# A nanobody against Fdx4: reading the interface change by change

## The starting design and how it sits

The target is Fdx4, a ferredoxin from Desulfobacterales; ferredoxins are small proteins that carry electrons on iron-sulfur clusters held by cysteines. The sequence shown may be one domain of it.

Target, Fdx4: MSYTIKDECIGCEVCKRLCPVDAIYGEKETVQKIDDALCIDCGACGKICPKGAIYDNFGVQCEIVKRSKWDRPRFNLSQCTACLSCVEICPVQCILIPDIETVEKDRLYPYLDDNKICIGCGFCELKCPVEAITMIS

The binder is a nanobody of 119 residues, numbered sequentially along the chain shown rather than by an antibody scheme.

Starting nanobody: QVQLVESGGGLVQAGGSLRLSCAASGYSISELNMGWYRQAPGKERELVAGIRPHPRYTYYADSVKGRFTISRDNAKNTVYLQMNSLKPEDTAVYYCAAVQIFNPSEMYWGQGTQVTVSS

Here is the predicted structure of the unmutated complex.
Amino acid sequence: MSYTIKDECIGCEVCKRLCPVDAIYGEKETVQKIDDALCIDCGACGKICPKGAIYDNFGVQCEIVKRSKWDRPRFNLSQCTACLSCVEICPVQCILIPDIETVEKDRLYPYLDDNKICIGCGFCELKCPVEAITMIS
Amino acid sequence: QVQLVESGGGLVQAGGSLRLSCAASGYSISELNMGWYRQAPGKERELVAGIRPHPRYTYYADSVKGRFTISRDNAKNTVYLQMNSLKPEDTAVYYCAAVQIFNPSEMYWGQGTQVTVSS
Repeated sequence: MSYTIKDECIGCEVCKRLCPVDAIYGEKETVQKIDDALCIDCGACGKICPKGAIYDNFGVQCEIVKRSKWDRPRFNLSQCTACLSCVEICPVQCILIPDIETVEKDRLYPYLDDNKICIGCGFCELKCPVEAITMIS
Repeated sequence: QVQLVESGGGLVQAGGSLRLSCAASGYSISELNMGWYRQAPGKERELVAGIRPHPRYTYYADSVKGRFTISRDNAKNTVYLQMNSLKPEDTAVYYCAAVQIFNPSEMYWGQGTQVTVSS
């Protein structure tokens, strides 16, 4: 069961504009819906909804979180193996690698580029095999 | 496939404590949203407690807040439900449930463990 939208929804479409996989649909000013075949369980829609209309996959009502308080990844490069799993998993592609033409293997480390597009989902932390990423608010 | 095995149920007197365990296999619990549900005789199954790795969150039903604590041990791939100050109305079959974060369309269930609280 994916995230769901319930009758508190006023159809403002803020969640639709944020969804990284375009799983949210419906007409303006109507109750929006989530396509559970497309949803990736990132939770961003629950954090942005001003009416608390979004419920997680256990049916728990999500709480709005001020955008400035959303988690961002911090990278511990002393532990990082440059495997790039975090780059591959990021649904908004906010984690980049340096220019490959100038790189030795030990310089190809990931970094957070434009931190304004990060949605704080934590997937990079979850997929890091060496625990080199910590989500910080 | 995710497989869930509950243990720790039993008979306990009111005011007592039990700790339920849910051992997962097939996936790391660090990639699962997990929870404990219960179903009392004649009632619908209800969510008791839930835990998410990110965003980090724990949920408790109002009926158990302050008495029950959900926790996880990633090294043992196990989720726990510590149940204190048990009441006869906590009598139910308790089920562990999990959802894969990147594939949330399917919910996995354990077979359940009986908790009976005598007065």

Structures and binding effects alike are computed here; none has been measured.

In the starting model, all three binding loops of the nanobody take part. In CDR1, E31 forms a salt bridge with the target's K127, and N33 hydrogen-bonds to the target's D41 and N57. In CDR2, R52 pairs with D56, P53 rests on L126, H54 reaches E125, and Y59 lies against V60. In CDR3, I101 and F102 meet F123, while P104 sits beside M1 at the target's N-terminus. L47, from the framework, covers F58. The target surface is thus mixed: greasy patches at F58, V60, F123 and L126, with acidic residues between them.

## CDR1 and the M1 edge of CDR3

Step 1 makes two changes, M to L at position 34 in CDR1 and P to I at position 104 in CDR3. The pair is predicted to be harmful, and the starting design stays the best design so far. M34 only grazes F58, whereas P104 shares a backbone-to-backbone hydrogen bond with M1 and lies against S2, C39 and D41. The model of the variant is too uncertain to show new contacts. Proline's rigid shape may help hold this stretch of CDR3, but the pair alone cannot say which change does the damage.

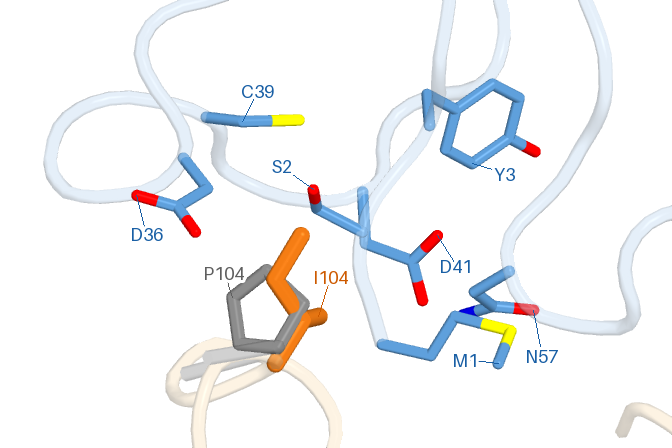
Close-up of P to I at position 104, old side chain gray and new one orange, with target residues including M1, C39 and D41 in blue. Dashes in these pictures mark polar contacts in a single prediction; some don't hold up in repeat predictions, and the text doesn't count them.

Step 2 changes S to K at position 30, in CDR1. It is predicted to be helpful and is carried forward. Both the serine and the lysine come only marginally near L126, so the contacts do not explain the gain. A plausible inference is that a positive charge suits a region where the target carries the acids E125 and E131.

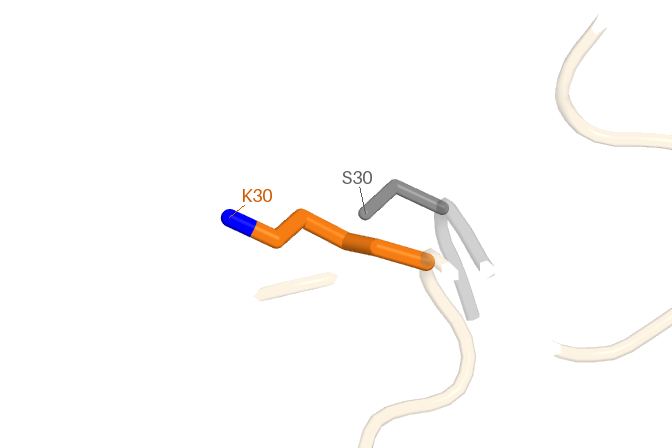
Close-up of S to K at position 30, with no target residue close enough to be drawn.

Step 3 returns to P to I at position 104, now alone. It is predicted to be harmful, so the design with K30 is kept. The proline's place beside M1, C39 and D41 is as before, and the isoleucine again has no reliably modelled position. Isoleucine is also greasy, so lost greasiness is an unlikely cause; the loss of proline's rigidity is a more reasonable guess. This single change shows that I104 is unfavorable by itself, though M34L remains unjudged.

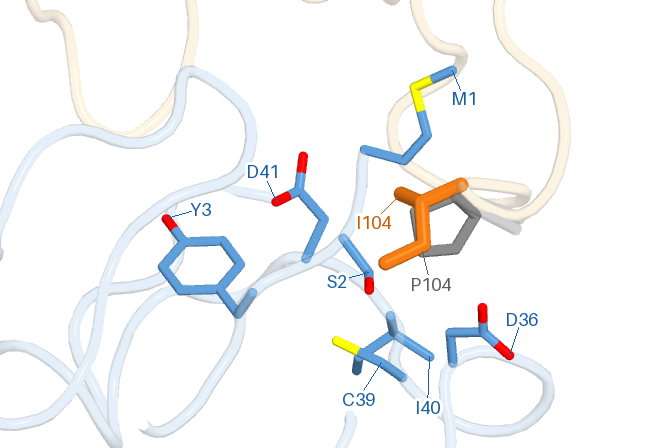
Close-up of P to I at position 104, with target residues including M1, C39, I40 and D41.

## The V60 and F58 side

Step 4 changes Y to N at position 59, at the far end of CDR2. The change is predicted to be strongly harmful and is dropped. Y59 lies against the target's V60; with asparagine, the complex can no longer be modelled with confidence. Asparagine is smaller and more polar than tyrosine, which probably makes it a poor partner for a greasy valine.

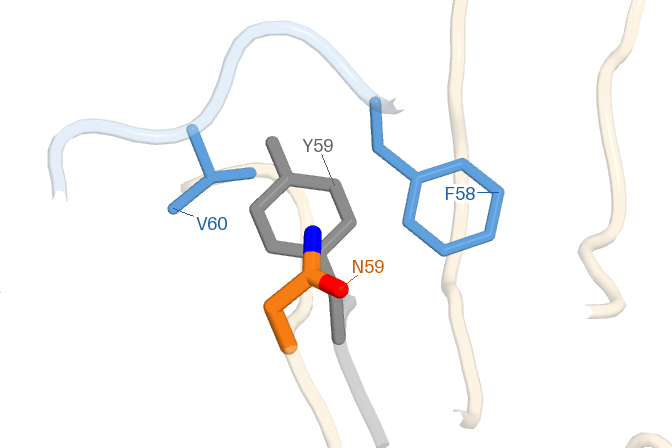
Close-up of Y to N at position 59, with target residues F58 and V60.

Step 5 combines G to N at position 35, in CDR1, with Y to F at position 59. Together they are predicted to be strongly harmful, and the best design so far is unchanged. G35 sits at the margin of F58, and Y59 covers V60. Phenylalanine keeps the aromatic ring, so asparagine's added bulk at position 35 may be the problem, but the pair does not settle it. Neither new residue has a dependable modelled contact.

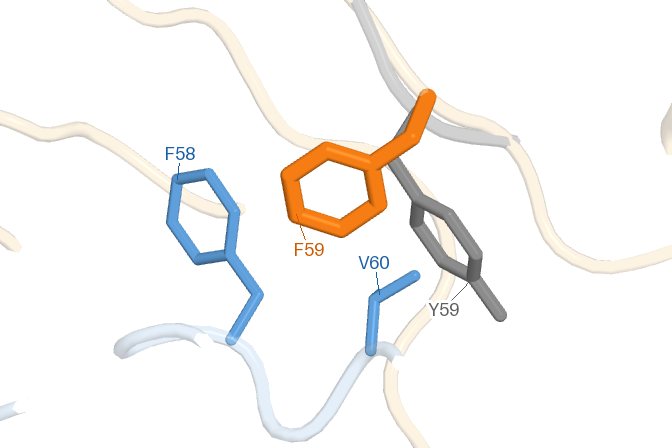
Close-up of Y to F at position 59, the variant laid onto the earlier design's pose, with target residues F58 and V60.

Step 6 changes E to K at position 106, late in CDR3. This reversal of charge is predicted to be harmless, about level with the best design so far, and it is not carried forward. E106 touches M1 only lightly, and K106 makes no lasting contact with the target. A side chain with so little to do at the interface probably has little to lose.

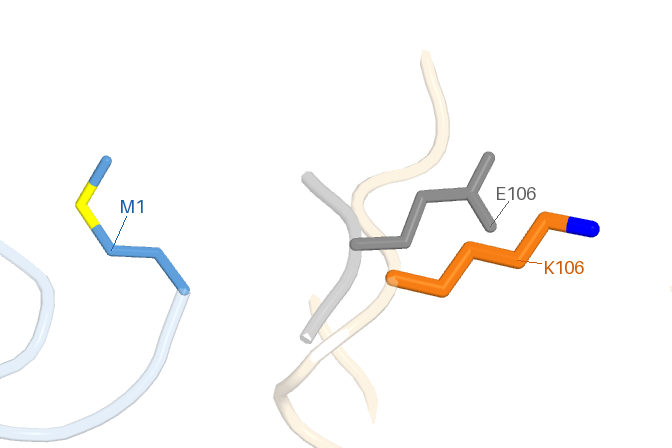
Close-up of E to K at position 106, with target residue M1.

Step 7 changes G to L at position 35. It is predicted to be strongly harmful, and the glycine stays. Glycine has no side chain and only just meets F58; leucine leaves the complex without a trustworthy model. Leucine is greasy, as is F58, so the likelier difficulty is size: there may be no room for a side chain here.

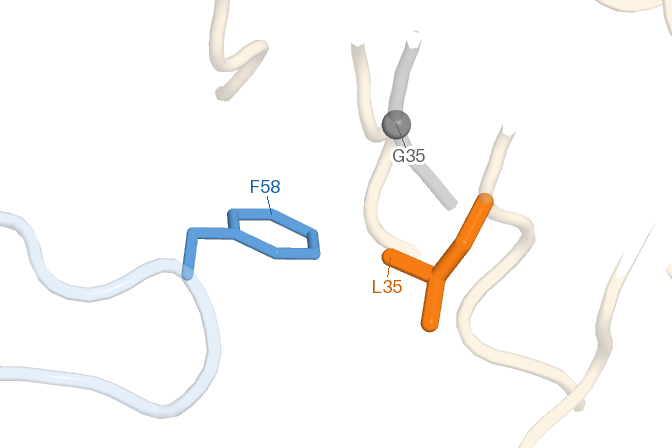
Close-up of G to L at position 35, with target residue F58.

Step 8 changes R to P at position 52, in CDR2. The outcome is predicted to be strongly harmful, and R52 is retained. The arginine pairs its positive charge with the target's D56 and also lies along F58. Proline carries no charge, so it cannot replace the salt bridge, which is a likely reason for the loss. Its own contacts are not reliably modelled.

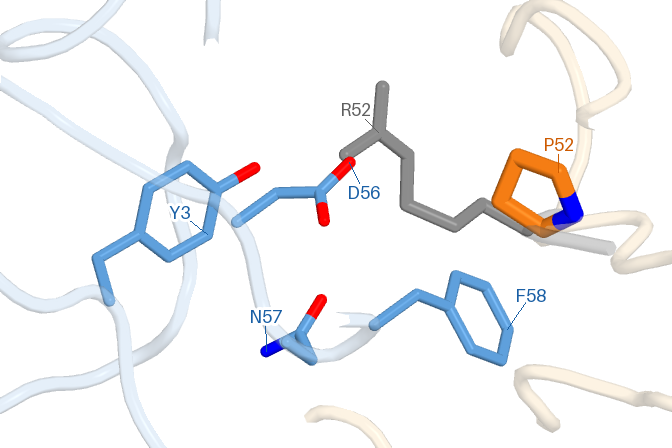
Close-up of R to P at position 52, with target residues Y3, D56, N57 and F58.

Step 9 changes Y to L at position 59. Like asparagine at this site, leucine is predicted to be strongly harmful, and it is rejected. Y59 covers V60, but the model gives no sure placement for L59. Leucine is greasy yet lacks an aromatic ring, which suggests that greasiness alone does not replace tyrosine here.

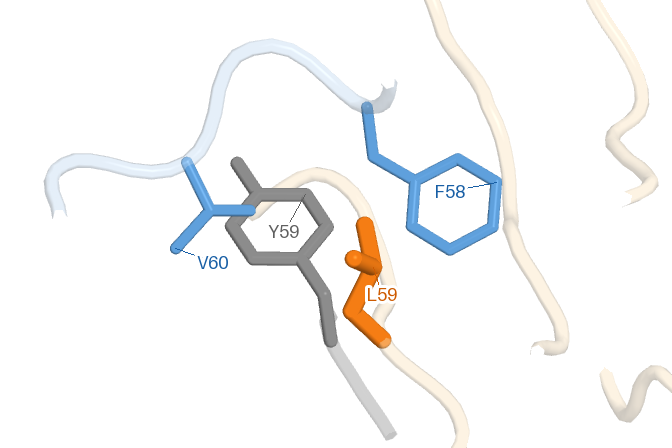
Close-up of Y to L at position 59, with target residues F58 and V60.

Step 10 joins I to V at position 51 with Y to S at position 59, both in CDR2. The pair is predicted to be harmful, and the best design so far stands. I51 has only a marginal contact with F58, while Y59 holds its usual place on V60. Serine is small and polar and cannot cover V60 as tyrosine does, so it is the likelier cause, though the two changes are not separated. The new contacts remain uncertain.

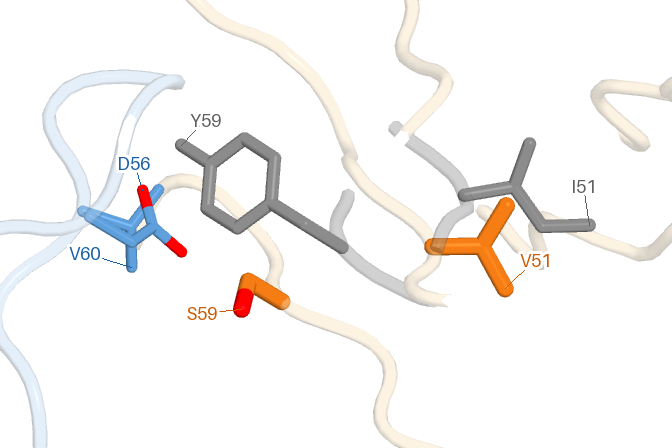
Close-up of Y to S at position 59 and I to V at position 51, with target residues D56 and V60.

## CDR3 at F123 and CDR2 at L126

Step 11 changes I to A at position 101, in CDR3. It is predicted to be strongly harmful and is not kept. I101 fits against the target's F123, and the alanine variant has no confident model. Alanine is greasy but much smaller, so it probably leaves F123 poorly covered.

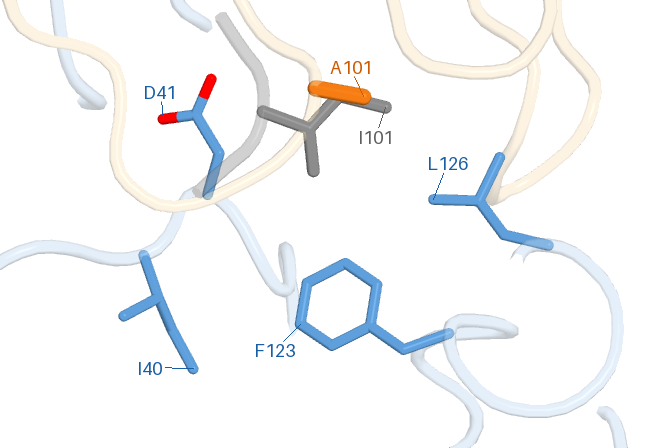
Close-up of I to A at position 101, with target residues I40, D41, F123 and L126.

Step 12 changes P to A at position 53, in CDR2. It is predicted to be helpful, and A53 joins the best design so far. Yet P53 rests on L126, A53 has no steady contact with the target, and neighboring H54 gives up its contact with M135. The modelled contacts therefore do not explain the gain.

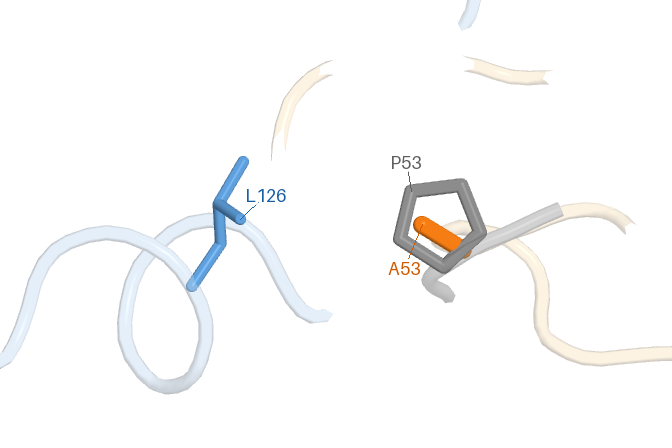
Close-up of P to A at position 53, with target residue L126.

## CDR1 and CDR3 around F58

Step 13 pairs K to L at position 30 with V to F at position 99, in CDR3. The two are predicted to be harmful together, so K30 and V99 remain. L30 keeps the same faint contact with L126 but has no charge. V99 lies against N57, while F99 reaches M1 and F58. Around them, N33 and Y37 lose their contacts with F58, and R52 loses its salt bridge with D56. The larger phenylalanine may crowd these neighbors, but the blame cannot be divided.

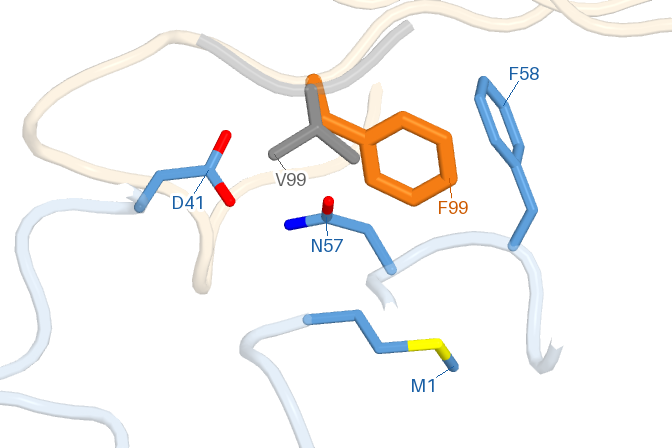
Close-up of V to F at position 99, with target residues M1, D41, N57 and F58.

## CDR1 and CDR2 at the E125 to K127 helix

Step 14 makes two arginines, E to R at position 31 and H to R at position 54. The pair is predicted to be strongly helpful and is carried forward. E31 pairs with K127 and touches L126; R31 gives up that pairing, sits near K127 with a like charge, and uses its side chain to hydrogen-bond to the backbone of L126. R54 keeps H54's contacts with G122 and L126 and forms a salt bridge with E125. P55 also gains a contact with G43. The new charge pairing at E125 is the likelier source of the gain, though neither change is tested alone.

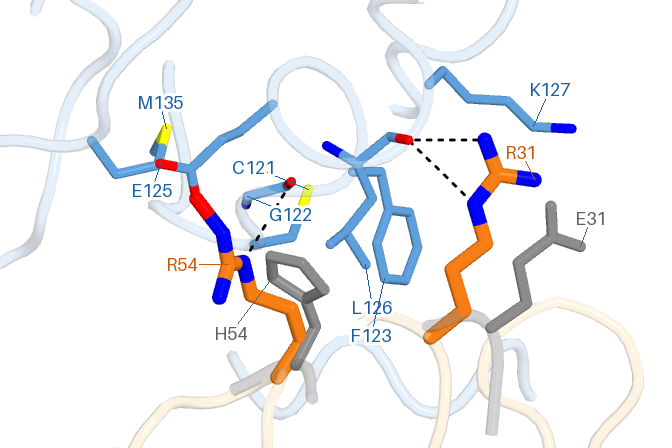
Close-up of H to R at position 54 and E to R at position 31, with target residues including G122, E125, L126 and K127.

Step 15 changes R to Y at position 31 and I to V at position 101. Together they are predicted to be helpful, and both enter the best design so far. Y31 lies against L126 and no longer sets a positive charge beside K127, which may be part of the benefit. V101 keeps the contacts of I101 with F123 and L126. Nearby, K30 trades its salt bridge with E131 for contact with L126, R54 also meets F123, P104 reaches I40, and P55 leaves G43. The share of each change is unknown.

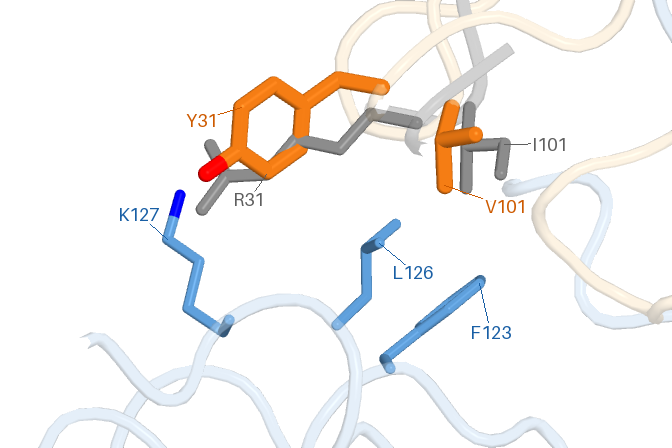
Close-up of I to V at position 101 and R to Y at position 31, with target residues F123, L126 and K127.

Step 16 replaces two positive residues with aromatic ones, K to W at position 30 and R to Y at position 54. The combination is predicted to be strongly harmful, and neither change is kept. W30 stays on L126 and adds a side-chain hydrogen bond to its backbone. Y54 gains D71 and M135 but loses the salt bridge with E125. Contacts of R52 with D56, P55 with C42 and V99 with F58 also disappear. The lost charge pairing is a likely contributor, though the pair leaves its weight open.

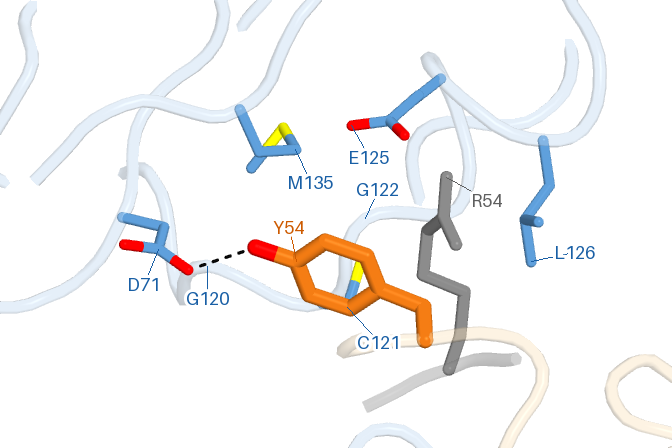
Close-up of R to Y at position 54, with target residues including D71, G122, E125, L126 and M135.

Step 17 changes R to K at position 54. It is predicted to be harmless, no better or worse than the best design so far, which keeps its arginine. K54 retains the salt bridge with E125 and the contacts with G122, F123 and L126, but lacks the arginine's hydrogen bond to the backbone of G122. K30 regains its pairing with E131, while R56 loses one with E125. The shared positive charge probably explains why the two residues are so nearly interchangeable.

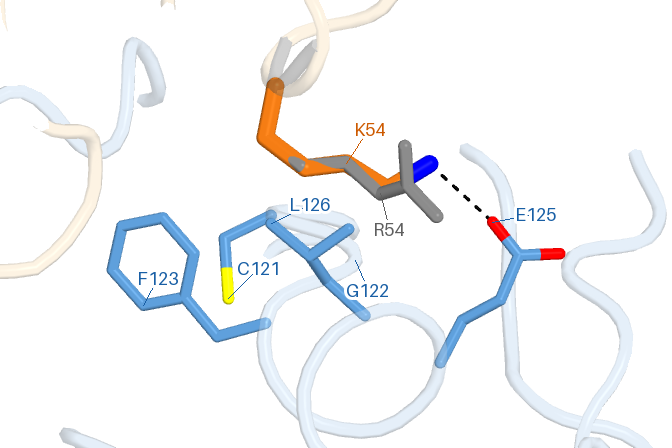
Close-up of R to K at position 54, with target residues C121, G122, F123, E125 and L126.

## CDR3 between F58 and M1

Step 18 changes V to H at position 99 and P to D at position 104. The pair is predicted to be strongly harmful and is discarded. H99 stays against F58 and adds contact with N57, including a hydrogen bond. D104, however, loses the backbone hydrogen bond with M1 and the contacts with I40 and D41, keeping only slight ones with M1, D36 and A37. Y37 and L47 also come away from F58. A negative charge near the target's own acids D36 and D41 is a plausible cause, but the two changes are not separated.

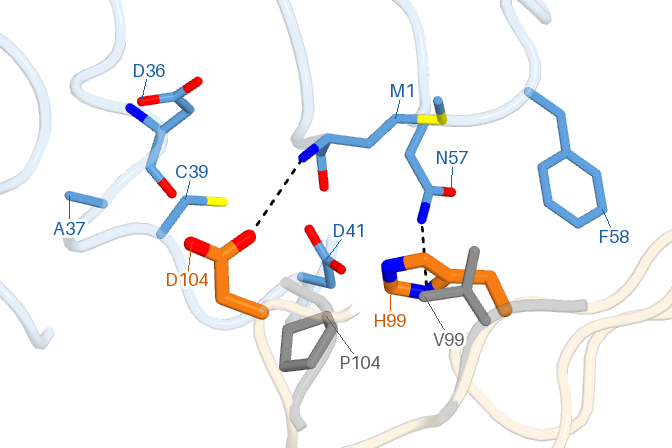
Close-up of V to H at position 99 and P to D at position 104, with target residues including M1, D36, D41, N57 and F58.

## The best design overall

The best design overall is the one reached at step 15. It differs from the start by K30, Y31, A53, R54 and V101, and is predicted to bind far better.

Best nanobody: QVQLVESGGGLVQAGGSLRLSCAASGYSIKYLNMGWYRQAPGKERELVAGIRARPRYTYYADSVKGRFTISRDNAKNTVYLQMNSLKPEDTAVYYCAAVQVFNPSEMYWGQGTQVTVSS

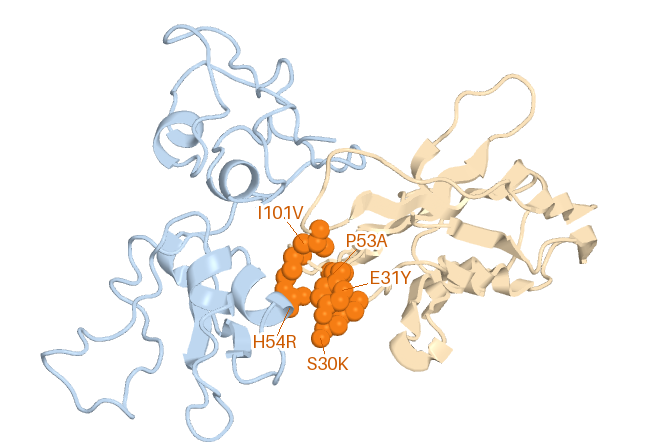
The whole final complex, target pale blue and binder pale orange, with the side chains that differ from the start as orange spheres.

## What this target wants from a binder

The predictions favor positive charge where CDR2 meets the target's acids. R52 pairs with D56, and proline there is strongly unfavorable. Position 54 pairs with E125 and accepts arginine or lysine about equally; tyrosine there appears only in a harmful pair. At position 30, lysine is favored over serine, while leucine and tryptophan each occur only in harmful pairs.

The greasy patches call for side chains of the right size. Tyrosine is favored at position 59 against V60: asparagine and leucine each fail alone, and phenylalanine and serine fail only in company, so their own effects stay open. Position 101 needs more bulk than alanine against F123 and L126; isoleucine serves, and valine does so within a helpful pair. Valine at position 99 is the safer choice beside F58, since phenylalanine and histidine both appear in harmful pairs. Position 35 is best left as glycine, because leucine is strongly unfavorable and asparagine belongs to a harmful pair.

Proline at position 104 is worth keeping beside M1: isoleucine is harmful alone, and aspartate is part of a harmful pair. Position 31 lies near L126 and K127, where tyrosine is part of the best design, although no change there is tested alone. Alanine is favored at position 53 for reasons the contacts do not show, and position 106 tolerates a reversal of charge. Above all, the predictions advise against giving up the positive charges that face D56 and E125, or crowding the tight places around F58.